The target was a DUF6088 family protein from Comamonadaceae.

Target sequence: MTASVKARIRYVTQSEGSVVFLRREFTHMASASAISRALGSLCAEGVLWRIGTGVYARTRRSVVTGALIPAGSLETLAAAALEKLGIDAGPSRAAQAYNEGRSTQLPGEFAVSVGRRRITRQLEVGGRRLKYERT

Starting minibinder: MHVYVRREGDKLIATFYDPKTGNEVKFTIPLKKLQSGKKLTLSGKDSKGKTQTVTIPAKIVSKLKKIKDLKDLMFELNFFLYFEALKSQ

A model of the two together, with the target as the first chain:
Amino acid sequence: MTASVKARIRYVTQSEGSVVFLRREFTHMASASAISRALGSLCAEGVLWRIGTGVYARTRRSVVTGALIPAGSLETLAAAALEKLGIDAGPSRAAQAYNEGRSTQLPGEFAVSVGRRRITRQLEVGGRRLKYERT
Amino acid sequence: MHVYVRREGDKLIATFYDPKTGNEVKFTIPLKKLQSGKKLTLSGKDSKGKTQTVTIPAKIVSKLKKIKDLKDLMFELNFFLYFEALKSQ
Repeated sequence: MTASVKARIRYVTQSEGSVVFLRREFTHMASASAISRALGSLCAEGVLWRIGTGVYARTRRSVVTGALIPAGSLETLAAAALEKLGIDAGPSRAAQAYNEGRSTQLPGEFAVSVGRRRITRQLEVGGRRLKYERT
Repeated sequence: MHVYVRREGDKLIATFYDPKTGNEVKFTIPLKKLQSGKKLTLSGKDSKGKTQTVTIPAKIVSKLKKIKDLKDLMFELNFFLYFEALKSQ
């Protein structure tokens, strides 16, 4: 018996070590519309959380509320997503200062340093948007 | 609706911003109050000068208190506040 496209995607997203999955990782399984419907259905169930166009995060239960939330912070998920997208990114100046003990300021917005590259992909987790810091 | 939590020294600042209307409100949360385990009722004035409140139930404060990593605490708090903001729409 052949598992549905949705069941196959669910299995992959739950059995792999990655916390972020790109839509393009599944395009060999079925038509574009079937993949879109399967991913949308998994998001409706709370198995996945869409964080950007063609970018999906695994979910987990919140230790505070018990609700299904993305399995990691914007910081963690954006790093994983950018790596899969082939985008080199480092910590922002503010994040580096905080991590190194030079500052007690931790911005509410999250930024990554992308050098001189121009990146247009929008990523959002829980109402927080990823910002790109160019140098 | 955008919800941001940032740290300023010994306190957290939670910002609620509605991009459709431009309305914004900020709430100040002293870090020591999150260690109390007691209900927190926060007040802030929005962009129109109206006082807005948000309540963090004692059960939620107690669970946040158990989180040792500040960035993890801020993540959980952000999602709690985000879901609260969605309920009010």

All structures and effects on binding described here were computed, and none has been tested by experiment.

## Candidate 1: Ile60Val, Phe75Leu

In the starting binder, Ile60 on helix 2 touched target Val64, while Phe75 on helix 3 lay against target Ile69, Gly72 and Ser73. With both shortened, predicted binding was essentially unchanged, and the parent sequence stayed. Val60 kept its contact and Leu75 reached only Ser73, suggesting that the ring's wider footprint was dispensable.

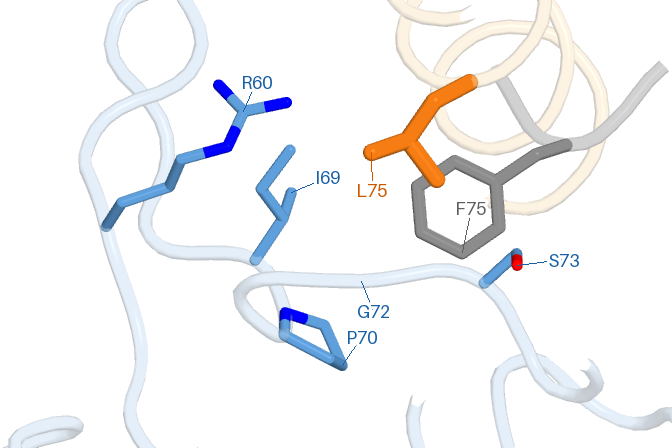
Phe75Leu near target Ile69, Gly72 and Ser73, with the old side chain gray, the new one orange and target residues blue. Dashes in these pictures mark polar contacts in a single prediction; a bond that most other predictions lack is treated as absent in the text.

## Candidate 2: Met1Leu, Glu76Lys, Phe80Leu

Binder Glu76 formed a salt bridge with target Arg60, hydrogen-bonded to Ser62 and touched Val63 and Val64. Met1 grazed target Gly127, and Phe80 met target Thr65. This candidate ranked far lower and could not be placed reliably. Lys76 would probably repel Arg60, though that mutation was not isolated.

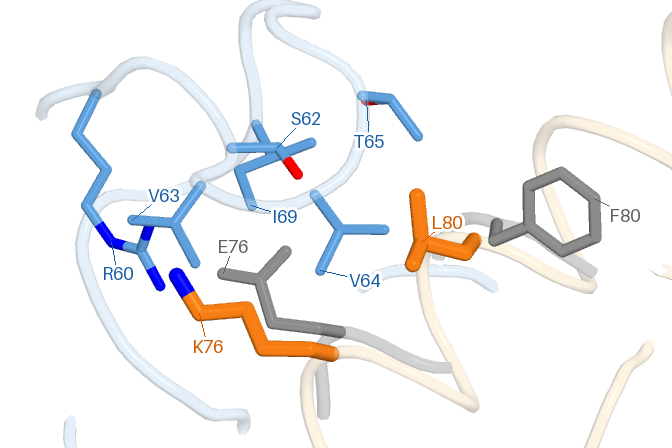
Glu76Lys and Phe80Leu overlaid on the earlier pose, near target Arg60, Ser62 and Thr65.

## Candidate 3: Tyr4Glu, Lys63Ala

Tyr4, on the binder's first strand, rested against target Gly108, Glu109 and Arg128, and Lys63 touched target Val64. The pair was predicted to boost binding, and this became the parent sequence. Both replacements kept the same partners, so contacts do not explain the gain. A less positive binder may suit this arginine-rich site.

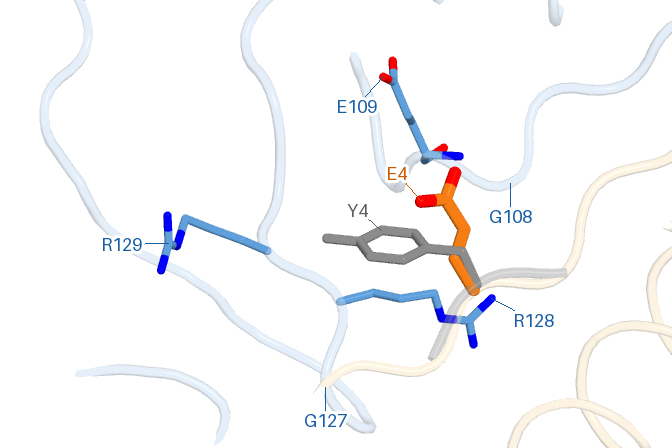
Tyr4Glu beside target Gly108, Glu109 and Arg128.

## Candidate 4: Val5Leu, Glu8Lys, Phe83Tyr

Binder Phe83 sat against target Trp49 and Ile69, Val5 brushed target Gly108, and Glu8 touched target Gln105. Predicted binding was reduced. Tyr83 shifted to target Ala67 and hydrogen-bonded to the Leu68 backbone, while Lys8 loosened from Gln105 and Leu5 changed little. Either the added hydroxyl or the charge reversal could have been responsible.

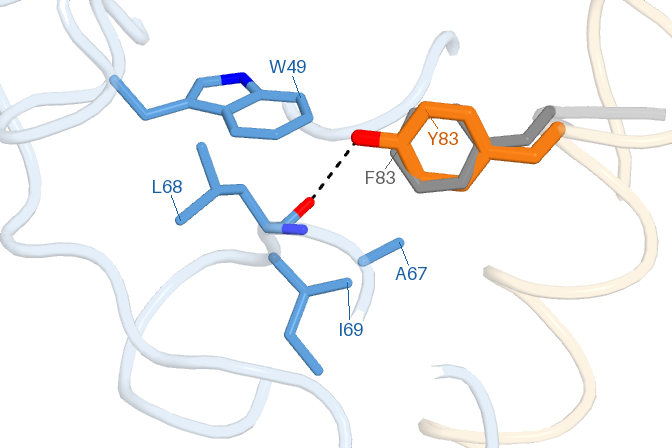
Phe83Tyr among target Trp49, Ala67, Leu68 and Ile69.

## Candidate 5: Glu4His, Phe75Met, Tyr82His

Binder Glu4 met target Gly108, Glu109 and Arg128; Phe75 covered target Ile69, Pro70 and Gly72 through Leu74; and Tyr82 lay over target Gly126 and Gly127. The mutations were expected to hurt. Both histidines kept their predecessors' partners, but Met75 retained only Gly72 and Ser73, and binder Phe79 left target Trp49. Looser packing along helix 3 may have contributed.

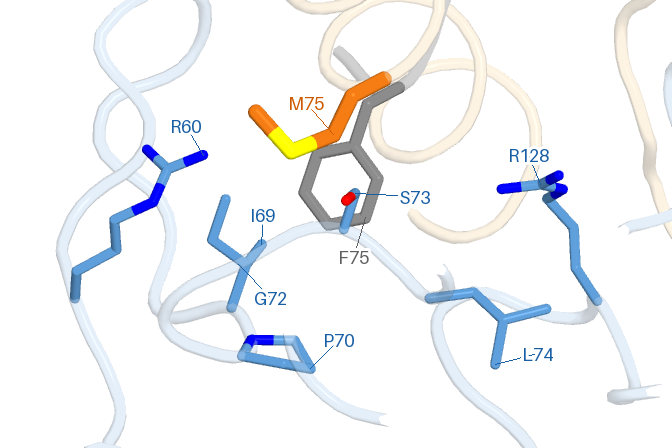
Phe75Met with target Ile69, Pro70, Gly72 and Ser73.

## Candidate 6: Lys68Arg, Phe75Lys, Asn78Phe

Binder Lys68 had no stable partner, Phe75 occupied the patch around target Gly72, and Asn78 touched target Arg128. The combination ranked lower. Arg68 stayed free, and Phe78 added contact with target Gly126. Lys75 hydrogen-bonded to the target backbone at Pro70 and Gly72, but sat near Arg60, where repulsion plausibly outweighed those bonds.

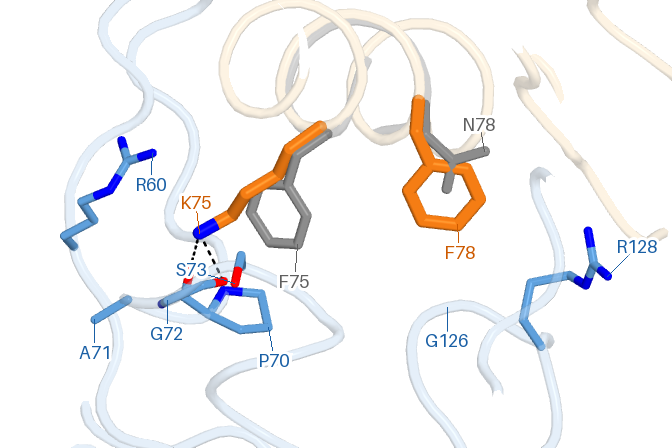
Phe75Lys and Asn78Phe near target Arg60, Gly72 and Arg128.

## Candidate 7: Arg6Gly, Glu76Arg, Phe83Val

In the parent sequence, Arg6 touched target Pro107, Glu76 paired with target Arg60, and Phe83 met target Trp49 and Ile69. Replacing them was predicted to be very harmful. No dependable pose emerged. Charge reversal opposite Arg60 was a likely cause, although glycine could also have destabilized the binder's strand.

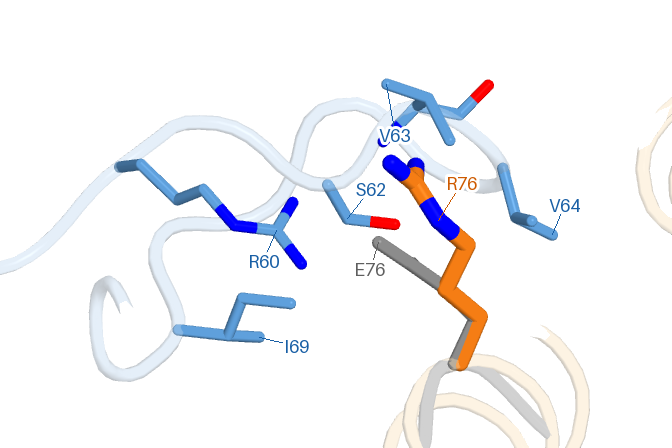
Glu76Arg superimposed on the earlier pose beside target Arg60, Ser62 and Val64.

## Candidate 8: Glu76Met, Phe79Tyr

Binder Glu76 engaged target Arg60 and Ser62, while Phe79 nestled among target Trp49, Ile69, Pro70, Val125 and Gly126. Predicted binding was sharply reduced, and the binder's placement became uncertain. Methionine cannot form the salt bridge, and a tyrosine hydroxyl may fit poorly in that largely nonpolar patch.

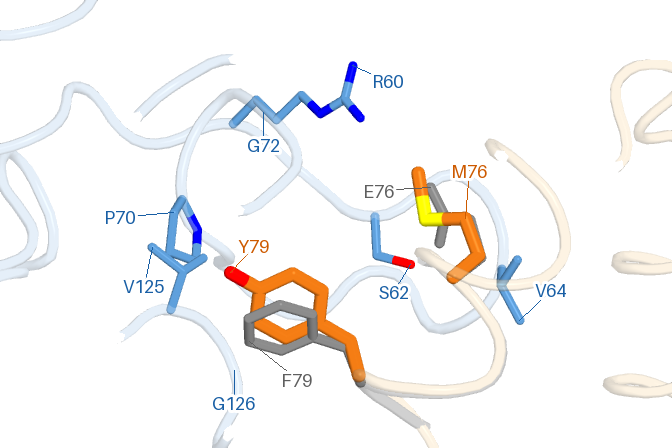
Glu76Met and Phe79Tyr with target Arg60, Ser62, Pro70 and Val125.

## Candidate 9: Arg7Tyr, Ile60Thr, Phe75Arg

Binder Arg7 hydrogen-bonded to target Tyr98 and, backbone to backbone, to Leu106. Ile60 touched target Val64, and Phe75 covered the target's Gly72 patch. This candidate ranked far lower. Tyr7 kept the backbone bond but lost Tyr98, and Thr60 still met Val64. Arg75 approached target Arg60 while binder Glu76 lost target Ser62, again suggesting that positive charge fits badly at position 75.

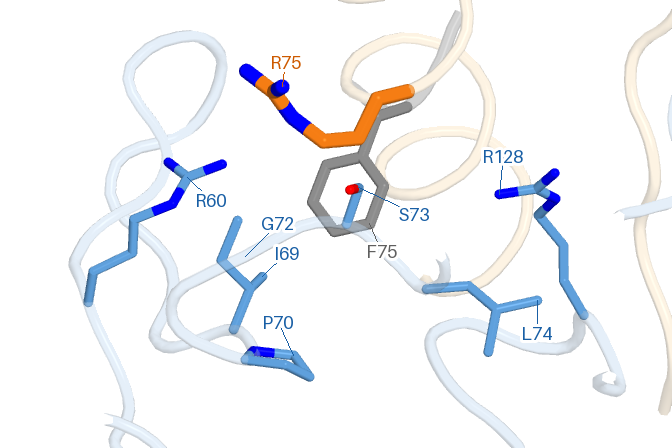
Phe75Arg near target Arg60 and Ser73.

## Candidate 10: Phe75Asn, Phe79Met

These binder rings, a helical turn apart, shared target Ile69 and Pro70, with Phe79 also reaching Trp49, Val125 and Gly126. Their replacement was predicted to be helpful and was carried forward. Asn75 touched only target Ser73, and Met79 kept all the old partners except Val125. Flexible methionine may have fitted more comfortably, but neither mutation was tried alone.

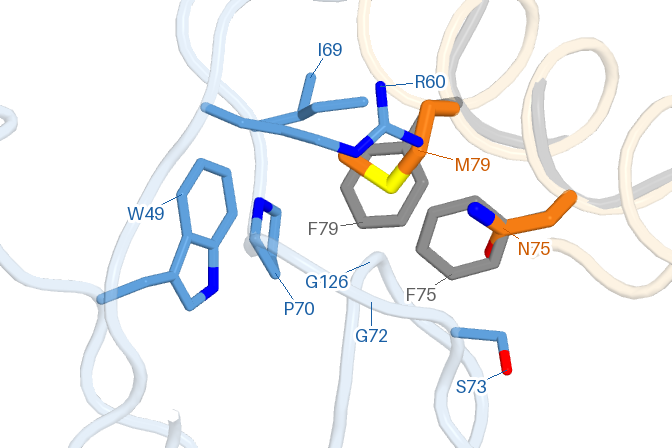
Phe75Asn and Phe79Met against target Trp49, Ile69, Pro70 and Ser73.

## Candidate 11: Val5Leu, Arg6Lys

On the binder's first strand, Val5 skimmed target Pro107 and Gly108, and Arg6 leaned on Pro107. The mutations were predicted to be harmless, but were not kept. Contacts stayed the same, as is reasonable for substitutions that preserve hydrophobicity and charge.

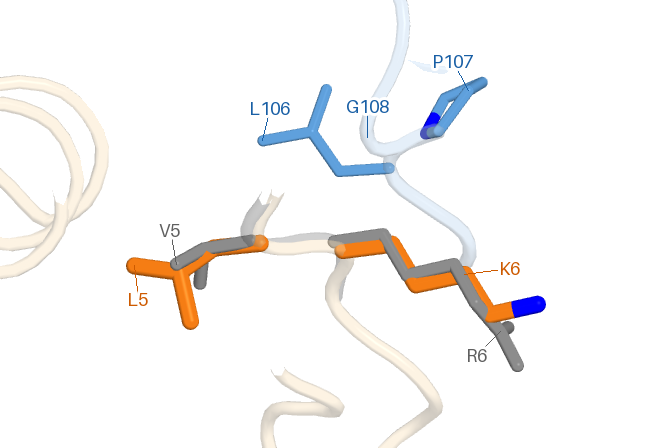
Val5Leu and Arg6Lys alongside target Leu106, Pro107 and Gly108.

## Candidate 12: Phe80Thr, Tyr82Ala

Binder Phe80 touched target Thr65, and Tyr82 covered target Gly126 and Gly127. Removing both rings was predicted to diminish binding greatly. Thr80 kept Thr65 and gained a hydrogen bond to target Ser62, but Ala82 scarcely reached Gly126, and binder Val3 and Asn78 lost their bonds to that loop. Glycines leave the backbone exposed, so a broad ring probably covers them better than a methyl group.

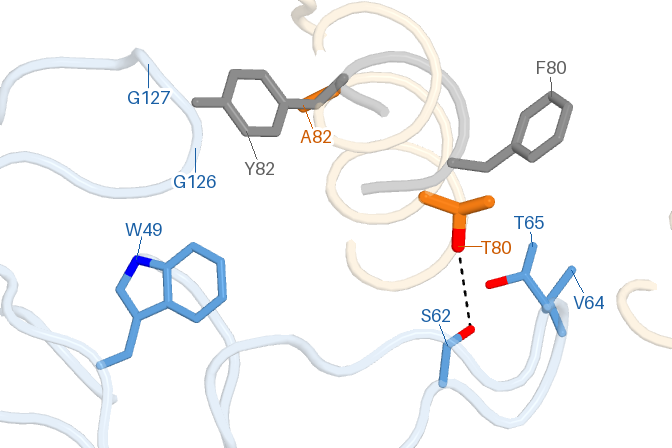
Phe80Thr and Tyr82Ala with target Ser62, Thr65, Gly126 and Gly127.

## Candidate 13: His2Gln, Leu70Gln, Lys71Tyr

Binder His2 hydrogen-bonded to the target's Gly127 backbone and touched Arg129. Leu70 had no steady partner, and Lys71 met target Leu106. The set was expected to hurt badly. Gln70 and Tyr71 gained contacts with target Tyr98 and Asn99, respectively, but Gln2 lost the hydrogen bond. That loss may have mattered, or Leu70 may have supported the binder's own fold.

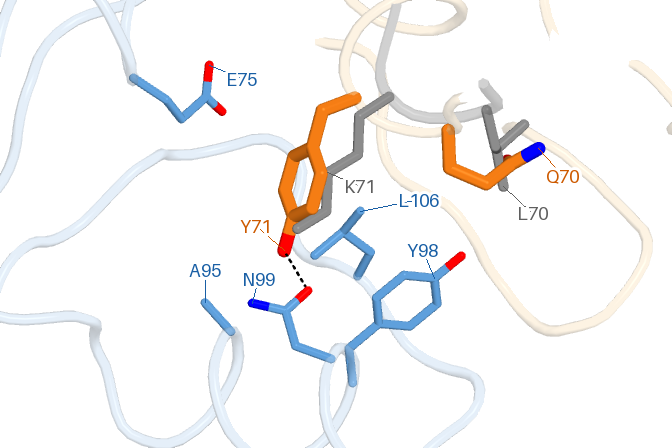
Leu70Gln and Lys71Tyr near target Tyr98, Asn99 and Leu106.

## Candidate 14: Arg7Ile, Glu76Tyr

Binder Arg7 paired with the backbone of target Leu106, and Glu76 bridged to target Arg60. The candidate ranked far below the parent sequence. The binder adopted a different pose, in which neither new residue held a steady target contact, consistent with Glu76 having anchored the original arrangement.

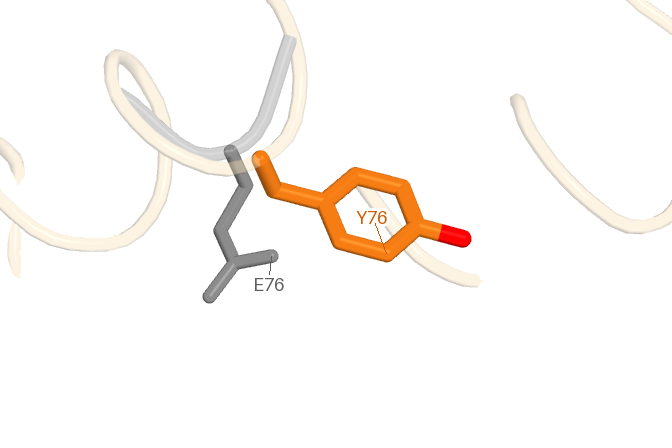
Glu76Tyr, with the old binder superimposed on the new pose and no target residue close enough to draw.

## Candidate 15: Arg6Gln, Gly9Lys, Phe83Met

Binder Arg6 touched target Pro107, Gly9 grazed target Thr104, and Phe83 met target Trp49 and Ile69. Predicted binding was about the same, so the parent sequence stood. Gln6 kept Pro107, Lys9 brushed target Gln105, and Met83 moved to target Ala67. Phe83's particular contacts therefore seemed replaceable.

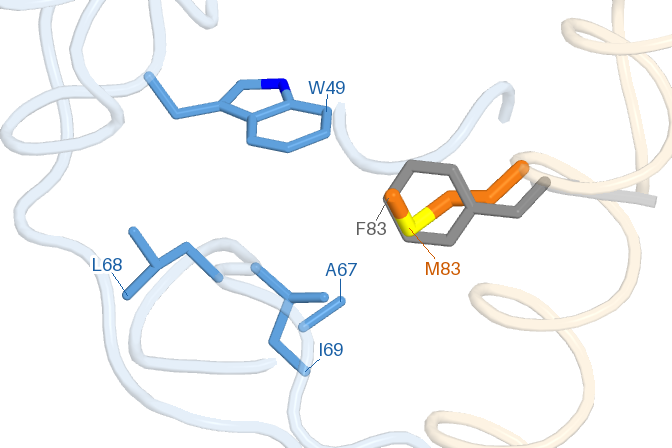
Phe83Met among target Trp49, Ala67 and Ile69.

## Candidate 16: Val5Tyr, Asn75Tyr, Asn78Gln

Binder Val5 skimmed target Pro107 and Gly108, and Asn75 touched target Ser73. Asn78 hydrogen-bonded to the target's Gly126 backbone and met Arg128. Predicted binding improved, giving a new parent sequence.

Tyr75 lay against target Ile69, Gly72 and Ser73 and hydrogen-bonded to the Pro70 and Gly72 backbone, as lysine had, but without a positive charge. Tyr5 rested on target Arg128, and Gln78 hydrogen-bonded to that same arginine. Any of these changes could have contributed.

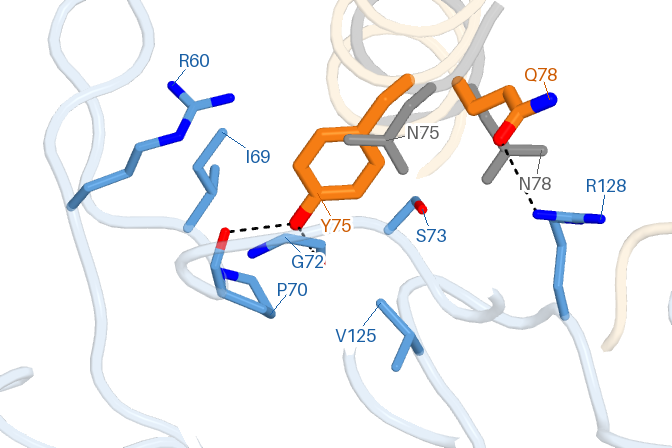
Asn75Tyr and Asn78Gln with target Pro70, Gly72 and Arg128.

## Candidate 17: Tyr5Ile, Gln78Glu, Met79Phe

Binder Tyr5 and Gln78 both held target Arg128, while Met79 sat in the patch around target Trp49. The changes were predicted to be strongly harmful. Although Glu78 formed a salt bridge with Arg128 and Phe79 reached target Val125, Ile5 left Arg128 and binder Val3 lost its backbone bond to target Gly127. Disturbing the strand may have cost more than the new contacts supplied.

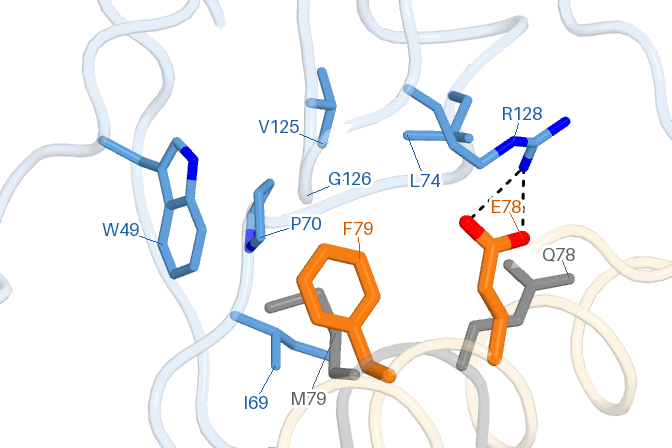
Gln78Glu and Met79Phe near target Trp49, Val125 and Arg128.

## Candidate 18: Val3Gln, Glu4His

Binder Val3 touched target Gly127 and shared a backbone hydrogen bond with it, while Glu4 lay near the like-charged target Glu109. This candidate ranked lower. Gln3 merely brushed target Leu106 and Pro107, and His4 met target Arg128 as binder Tyr5 and Gln78 lost it. The rearrangement apparently outweighed any relief of repulsion.

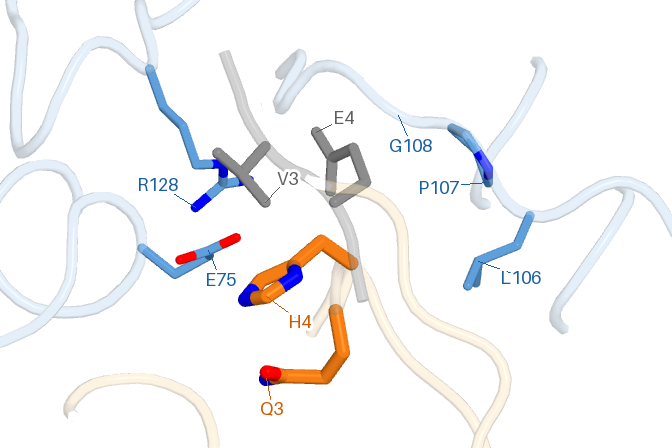
Val3Gln and Glu4His near target Leu106, Pro107 and Arg128, with the old binder overlaid on the new pose.

## What the predictions favor

Candidate 16 was the best overall and ranked far higher than the start. It carried Tyr4Glu, Val5Tyr, Lys63Ala, Phe75Tyr, Asn78Gln and Phe79Met.

Final sequence: MHVEYRREGDKLIATFYDPKTGNEVKFTIPLKKLQSGKKLTLSGKDSKGKTQTVTIPAKIVSALKKIKDLKDLMYELQMFLYFEALKSQ

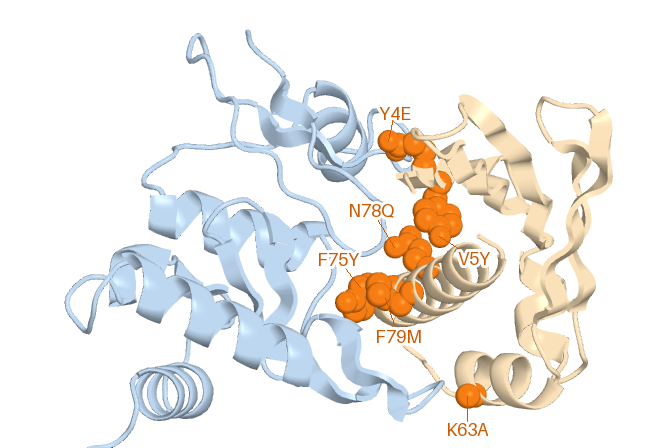
The final complex, with the target pale blue, the binder pale orange and side chains that differ from the start as orange spheres.

Because mutations came in groups, the preferences at single positions are inferences. The predictions favored an interface built on binder helix 3, with Glu76 facing target Arg60 and Ser62; every candidate that replaced it ranked far lower. Around it, they favored an uncharged residue at 75, with tyrosine offering both packing and hydrogen bonds, flexible Met79 against target Trp49 and Ile69, and a broad ring at 82 over target Gly126 and Gly127. Position 83 accepted nonpolar phenylalanine or methionine.

The binder's first strand contributed His2 beside target Arg129, the Val3 backbone bonded to target Gly127, and Tyr5 joining neutral Gln78 at target Arg128. Candidates with glutamate at 4 ranked above their histidine variants, and aliphatic residues at 60, 63 and 64 surrounded target Val64. The predictions argued against positive charge at 75 or 76, and against gaining new contacts at the expense of the binder's hold on the target loop from Gly126 to Arg129.